# Designing a minibinder against a DOT1 domain-containing protein from Planctomycetota

Target sequence (possibly a single domain): MWQLRPTQCVRWGLVTSGLWCLSLVLCGATGLSADERKGKGPDCVFVPTPHDIVEKMLEMAQVQRDDVIYDLGCGDGRIVVQAAKKRGCRGVGFEIVPELAQKGRDSAKENGVSHLVTIKEEDLFEADMREATVLPIYLLPTMLERLKPKLEKLRPGTRIVSHDYLIPGVQAEDVKTVVSKETGAEHILILYRLPFQPEAEAKPAK

Starting binder: GFVISKKVFRRMKRYFKRHRKRLRRRLKRIVKRNKRLRRRFPSLIKQALKFLDNFDAYSDQEFARNMIPIMILIEYYA

Backbone model:
Amino acid sequence: MWQLRPTQCVRWGLVTSGLWCLSLVLCGATGLSADERKGKGPDCVFVPTPHDIVEKMLEMAQVQRDDVIYDLGCGDGRIVVQAAKKRGCRGVGFEIVPELAQKGRDSAKENGVSHLVTIKEEDLFEADMREATVLPIYLLPTMLERLKPKLEKLRPGTRIVSHDYLIPGVQAEDVKTVVSKETGAEHILILYRLPFQPEAEAKPAK
Amino acid sequence: GFVISKKVFRRMKRYFKRHRKRLRRRLKRIVKRNKRLRRRFPSLIKQALKFLDNFDAYSDQEFARNMIPIMILIEYYA
């Protein structure tokens, strides 16, 4: 299993201060520091999905005009904006970093899709996602683990496309590896469909 | 997407720069010892080793993205 379990993070914290920071980030307990969680615009490094990979995620999920896209941790809103622009569907993005959320609203305006795109400056773990029909997301493994109970309650037929990281213990419907022309790097896209199916016992996820 | 605070990112980047050769050696050892890893993720391994050869080629976004899989592999196979 190439995704980190929470109990493994403690071993790293006992080794070095630098390694301690990595363990805390990988555990999802420190995806944002306590200061950054207090609500206003922290200095951060945003790690986005490349635009051509966004298009591949939307294709993989077969996004149609009547879909409702939910992006949990939407950053500058690129996924919901592109879906609205190219597919004509509604989208809701959740982003706790105020500067990124504002970039998302500005982008929706610049692209003429403000009537379809809502950017909520809210904690993605508190999101009401019940109306979603497609969730194209790029989240750290421990965030996916934490979200899993809410994700598994979504309506049957809802699709999730995860960038790079697996949802633990859930059978994928499809897996694609895509090389981005923007970055030259390989990206993994994993399609899930509700209701979740347990991962097959015969082969471990990885 | 996801975010990492700049404070945490700078500590992680400093750790990678300080321990580059050690991290590369550990990754190579993990890859050598794990046939299944080599067969399933050859492109990830190639990208990880390329990243560890030259940090100057990478923006902060790219650096953050490339650090995460390396730490996962080292922790999982430690």

Every structure and binding outcome here is computed, not measured.

## Step 1

The template, meaning the best design so far, is the starting binder. Its Phe2 and Lys6 pair backbones with target Val47 and Asp43, Arg65 bonds to target Tyr138, Asp164, Glu186 and His187, and Glu75 to target Trp12. Do F2L, K6E, R65E and E75Q make a better or worse predicted binder?

Result: Neither; it stays comparable, and the template stands. The binder moves but keeps both pairings. Glu65 loses arginine's bonds, while Gln75 reaches target Pro141, Tyr165 and Leu166, so gains may offset losses.

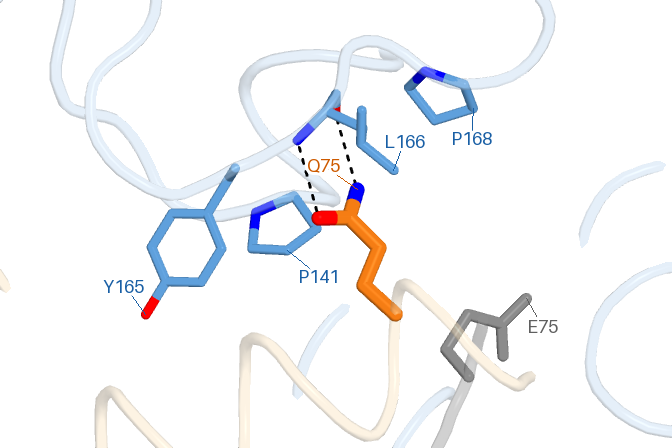
E75Q near target Pro141, Tyr165 and Leu166, with the old binder overlaid on the new pose (old side chain gray, new orange, target blue). Dashes in these pictures mark polar contacts in a single prediction; the text goes by what most predictions agree on, which may be fewer bonds.

## Step 2

Binder Met12 rests against target Leu22 and Val25, Ser43 and Gln47 hydrogen-bond to target Glu186, and Tyr76 meets target Trp2. Are M12I, S43A, Q47V and Y76A tolerated without loss of predicted affinity?

Result: No, predicted affinity falls. Positions 12, 43 and 47 lose steady contact, and Ala76 only grazes target Leu4. The combined losses probably explain the drop.

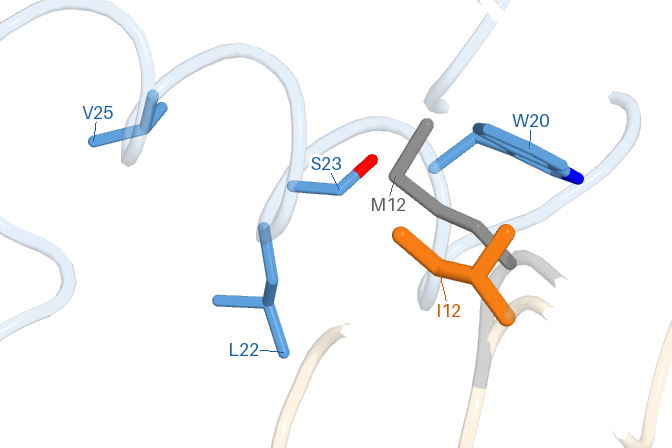
M12I beside target Trp20, Leu22, Ser23 and Val25.

## Step 3

Binder Phe2 lies among target Val47, Tyr138 and Leu140. Leu44 brushes target Glu186, Asp60 meets target Val45, and Tyr76 target Trp2. How should F2Y, L44F, D60G and Y76F rank against the template in predicted binding?

Result: Below it. Tyr2 keeps the same neighbours and Phe44 gains a backbone bond to target Glu186, but positions 60 and 76 lose most or all contact. Glycine may also loosen the fourth helix.

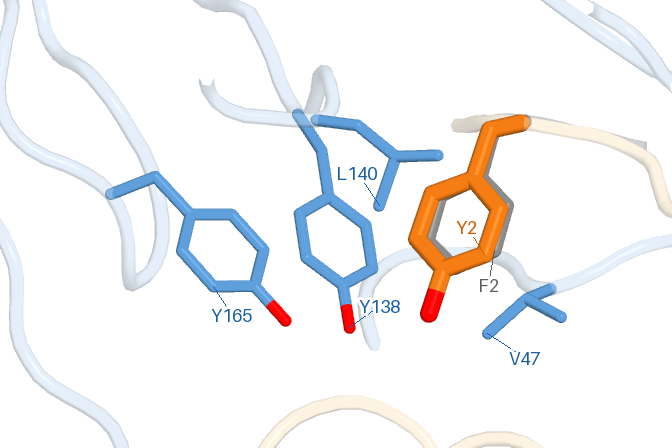
F2Y among target Val47, Tyr138, Leu140 and Tyr165.

## Step 4

Besides Phe2, this step involves binder Ser5, near target Asp43 and Cys44; Phe41, against target Trp2; and Ile68, against target Leu140 and Tyr165. Are F2Y, S5P, F41Y and I68V predicted to make the binder stick better?

Result: No, modelled binding worsens. Tyr2 and Val68 keep their partners, but Tyr41 has none. Proline, which lacks a backbone NH, may suit the strand poorly.

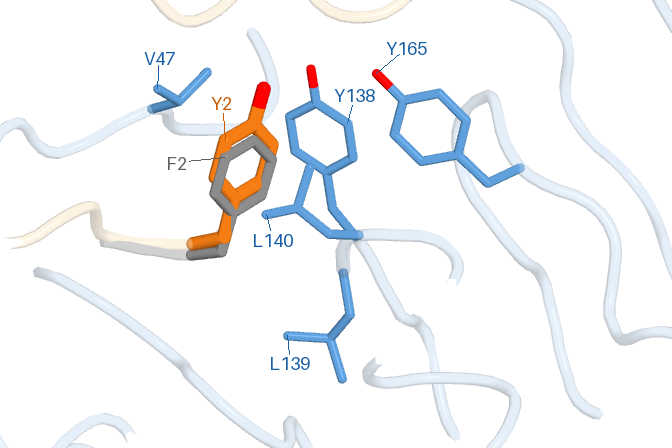
F2Y with target Val47, Tyr138, Leu139 and Leu140.

## Step 5

Binder Val3, in the strand, touches target Cys44, Phe46 and Val97, while Tyr76 touches target Trp2. Is the variant with V3Y and Y76M a stronger predicted binder?

Result: Yes, stronger, and it becomes the template. Tyr3 keeps target Cys44 and Phe46, adds Leu32 and Gly73, and hydrogen-bonds to Glu95. Met76 makes no lasting contact. A ring tipped with a hydroxyl plausibly suits this partly oily, partly acidic site, though neither change is tested alone.

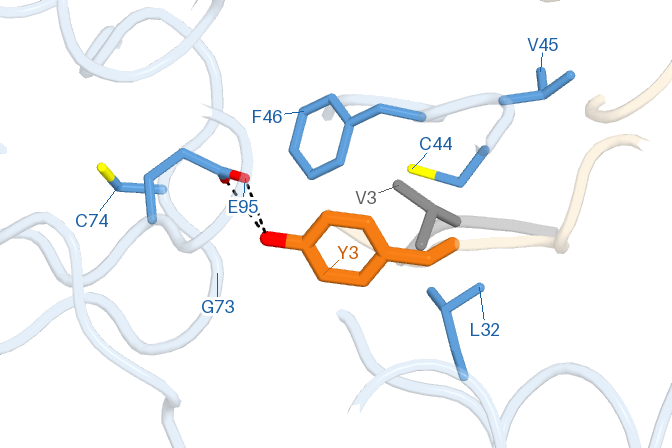
V3Y among target Leu32, Cys44, Phe46, Gly73 and Glu95.

## Step 6

In the new template, Phe2 and Ile4 pair with target Val47 and Val45, Ile4 and Met12 touch target Val25, and Ile72 meets target Tyr165. Do F2Y, I4T, M12L and I72P make a better or worse predicted binder?

Result: A far worse one. No reliable placement emerges, so contacts cannot explain it. Proline may disrupt the fourth helix.

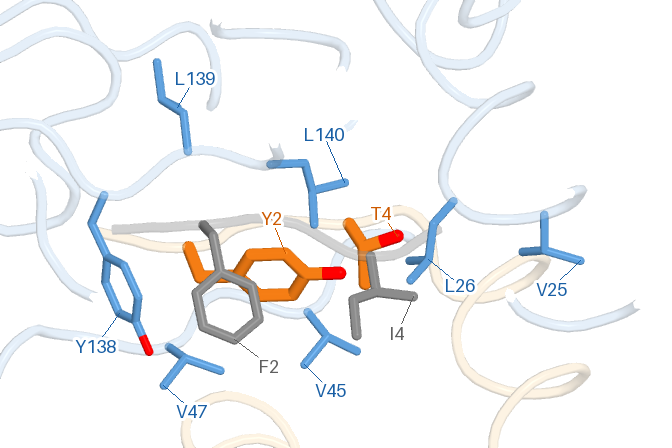
F2Y and I4T with target Val25, Val45, Val47, Tyr138 and Leu140.

## Step 7

Binder Phe2 contacts target Val47, Tyr138 and Leu140, and Phe9 target Val45. Ser43 bonds to target Glu186, while Arg65 now lies against target Val47 and Thr183. Are F2M, F9M, S43Q and R65I tolerated without loss of predicted affinity?

Result: No, it falls sharply. Both methionines keep the old partners, but the binder shifts, Gln43 makes no hydrogen bonds, and Tyr3 leaves target Cys44 and Gly73. Flexible chains may anchor less firmly than rings.

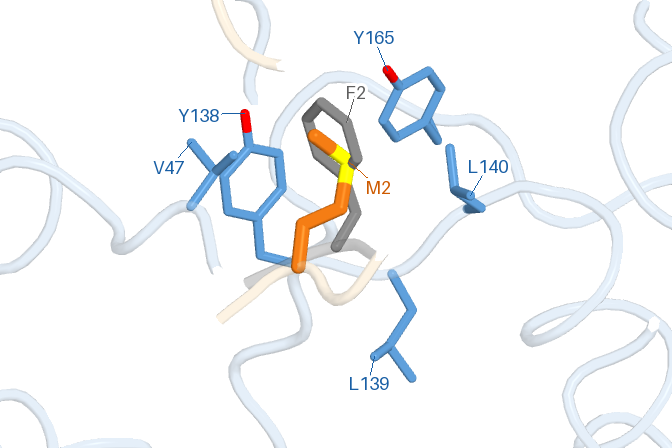
F2M among target Val47, Tyr138, Leu140 and Tyr165.

## Step 8

Binder Val8 touches target Leu24 and Val25, Arg40 skims target Glu186, Phe41 meets target Glu186 and Ile188, and Ile72 target Tyr165. Where do V8D, R40I, F41Y and I72V rank in predicted binding?

Result: Far below the template. Asp8 loses contact, Ile40 and Tyr41 reach target Leu166, and Val72 adds target Pro141. The binder is displaced and Phe2 loses its backbone bond to target Tyr138, but the contacts give no clear cause.

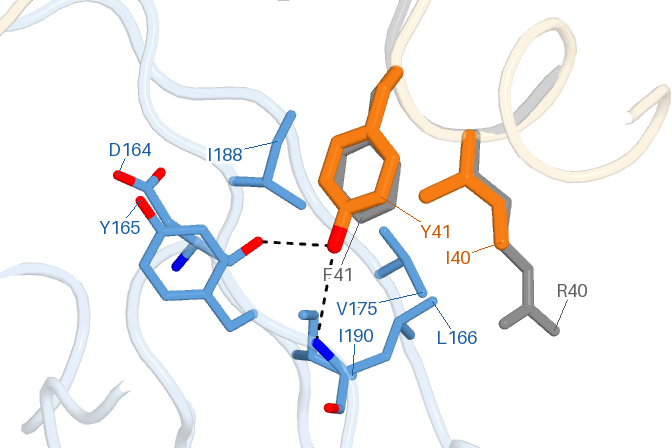
F41Y and R40I near target Asp164, Leu166 and Ile188, with the old binder overlaid on the new pose.

## Step 9

Binder Tyr3 bonds to target Glu95, Ile4 touches target Val25, and Arg40 and Phe41 sit by target Glu186. Are Y3K, I4L, R40E and F41N predicted to improve binding?

Result: No, they make it much worse. Lys3 forms a salt bridge with target Glu95, but Leu4 leaves Val25, and positions 40 and 41 move to the target's N-terminus. The salt bridge apparently cannot offset the other differences.

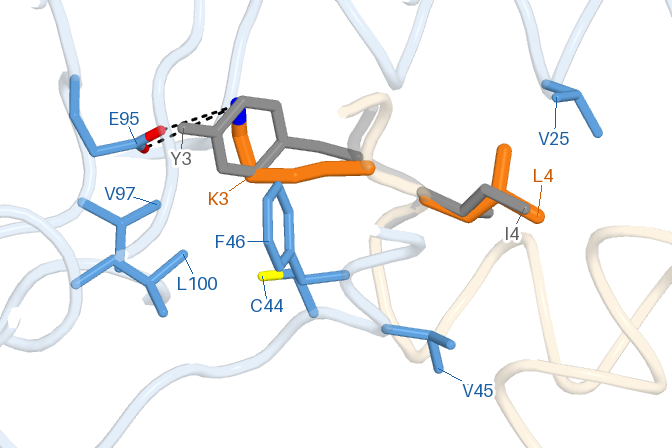
Y3K and I4L with target Val25, Val45, Phe46 and Glu95.

## Step 10

Binder Arg40 has only a glancing contact with target Glu186, and Ile72 leans on target Tyr165. Is the variant with R40K and I72T a stronger predicted binder?

Result: No, it is far weaker, and its position on the target is uncertain. Lysine preserves the charge, so a smaller, polar residue at 72 is a reasonable but unproven suspect.

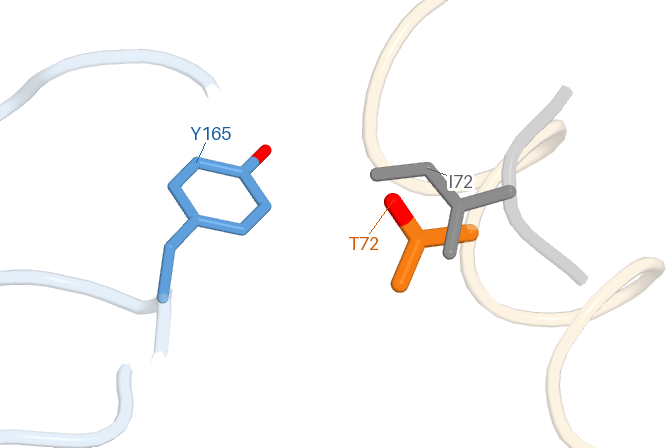
I72T beside target Tyr165, with the variant overlaid on the earlier pose.

## Step 11

Binder Ile4 pairs with target Val45, Ser5 brushes target Asp43 and Cys44, Lys6 forms a salt bridge with that aspartate, and Gln47 grazes target Thr183. Do I4V, S5P, K6L and Q47E make a better or worse predicted binder?

Result: A far worse one. Backbone pairing survives in a shifted binder, but Val4 no longer reaches target Val25 and Leu6 cannot form the salt bridge. Both losses may contribute.

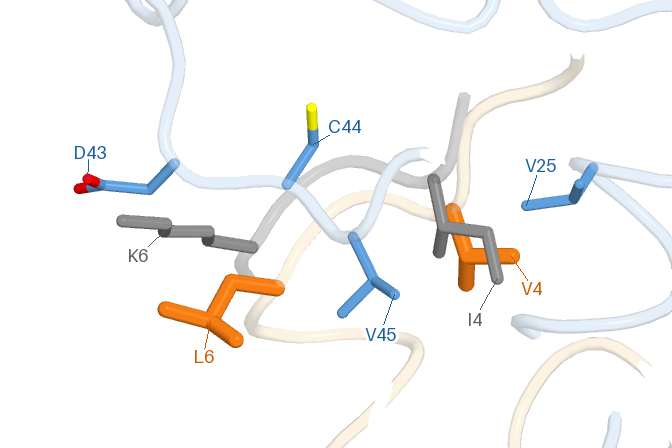
K6L and I4V with target Val25, Asp43, Cys44 and Val45.

## Step 12

Binder Ser5 and Lys6 both adjoin target Asp43 and Cys44. Are S5P and K6L, by themselves, tolerated without loss of predicted affinity?

Result: No, the predicted loss is large. The binder moves, the salt bridge disappears again, and Pro5 makes only faint contacts. This pair suffices for the damage, perhaps by disturbing the junction of strand and helix.

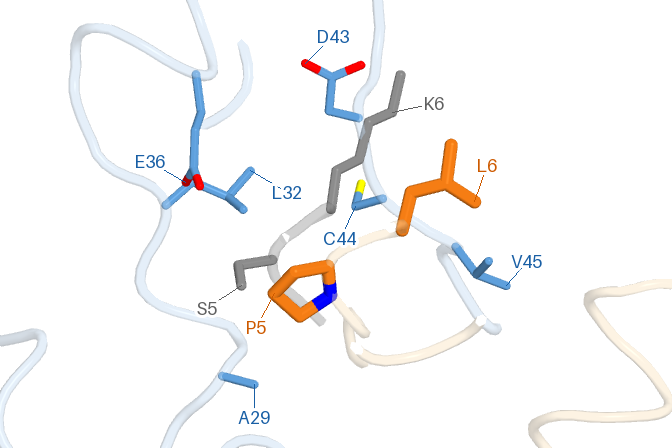
K6L and S5P near target Leu32, Asp43 and Cys44.

## Step 13

Binder Val8 rests on target Leu24 and Val25, and Phe41 on target Glu186 and Ile188. Where do V8D and F41Y together rank in predicted binding?

Result: Far below the template. Asp8 has no stable partner, Tyr41 keeps only target Ile188, and Ser43 loses its backbone bond to target Glu186 as the binder shifts. Either change could be responsible.

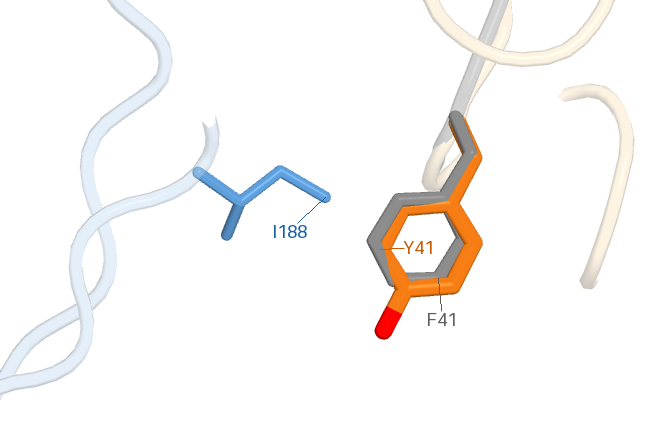
F41Y beside target Ile188, with the old binder overlaid on the new pose.

## Step 14

Binder Phe41 and Leu44 both contact target Glu186, Gln61 bonds to the backbone of target Phe46, and Glu75 bonds to target Arg11 and Trp12. Are F41Y, L44A, Q61L and E75K predicted to make the binder stick better?

Result: No, modelled binding is much worse. Tyr41 keeps target Ile188 and Ala44 hardly engages. Leu61 and Lys75 trade polar bonds for nonpolar contacts, which may add to the cost.

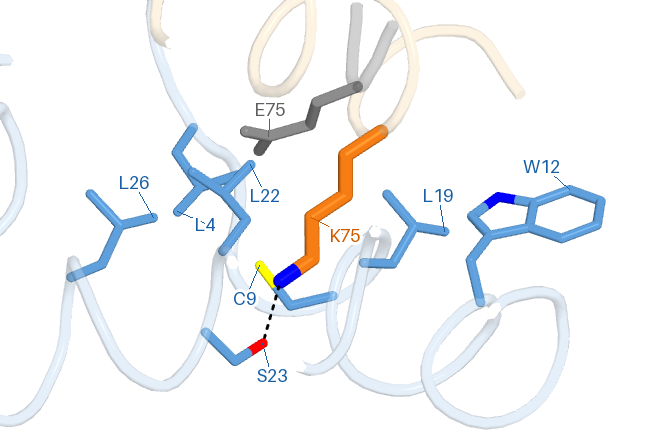
E75K near target Trp12, Leu19 and Leu22.

## Step 15

Binder Val8 touches target Leu24 and Val25, Ser43 and Leu44 contact target Ala185 and Glu186, and Pro69, in the fourth helix, has no regular partner. Is the variant with V8D, S43G, L44R and P69M a stronger predicted binder?

Result: Yes, stronger, and it becomes the template. Asp8 loses contact, and Gly43 and Met69 only brush the target. In the repositioned binder, Arg44 forms a salt bridge and a hydrogen bond with target Asp164, while Arg40 pairs with target Glu199. Charge matching and a more regular helix are plausible reasons, neither isolated. V8D is evidently tolerable in this combination.

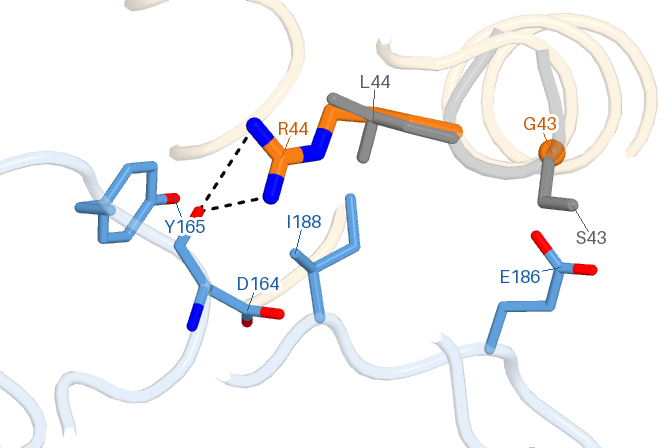
L44R and S43G near target Asp164, Tyr165 and Glu186, with the old binder overlaid on the new pose.

## What this target wants

The best design carries V3Y, V8D, S43G, L44R, P69M and Y76M. It is predicted to bind far better than the start, with a confidently modelled interface.

Final binder: GFYISKKDFRRMKRYFKRHRKRLRRRLKRIVKRNKRLRRRFPGRIKQALKFLDNFDAYSDQEFARNMIMIMILIEMYA

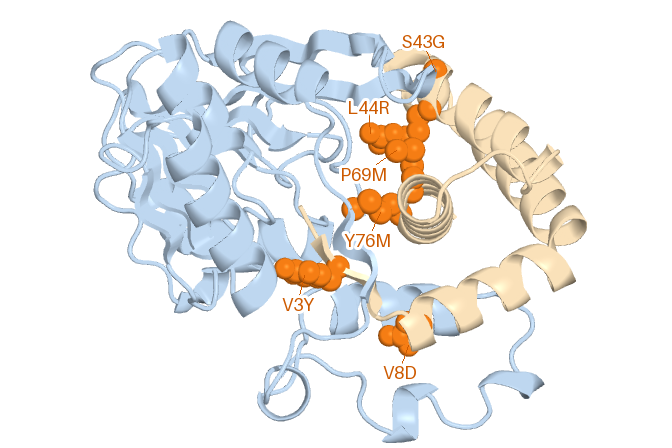
The final complex, with the target pale blue, the binder pale orange and side chains that differ from the start as orange spheres.

The predictions favor an N-terminal binder strand, running into Lys6, that pairs with target Asp43, Val45 and Val47. They favor a hydrophobic residue such as Phe2 against target Tyr138 and Leu140, and Tyr3 between target Phe46 and Glu95. Nonpolar Phe9, Phe41, Met71 and Ile72 cover target Val45, Ile188, Leu22 and Tyr165, respectively.

Acidic target residues draw arginines: binder positions 44 and 65 reach Asp164, and 36 and 40 reach Glu199, although an early variant without Arg65 ranks comparably. Binder Gln47 and Gln61 add hydrogen bonds to the target's backbone.

The predictions disfavor S5P with K6L, and R40K with I72T. Every variant containing F2Y, F41Y or a replacement for Ile4 or Ile72 also ranks lower, but always alongside other changes, so these are cautions rather than rules.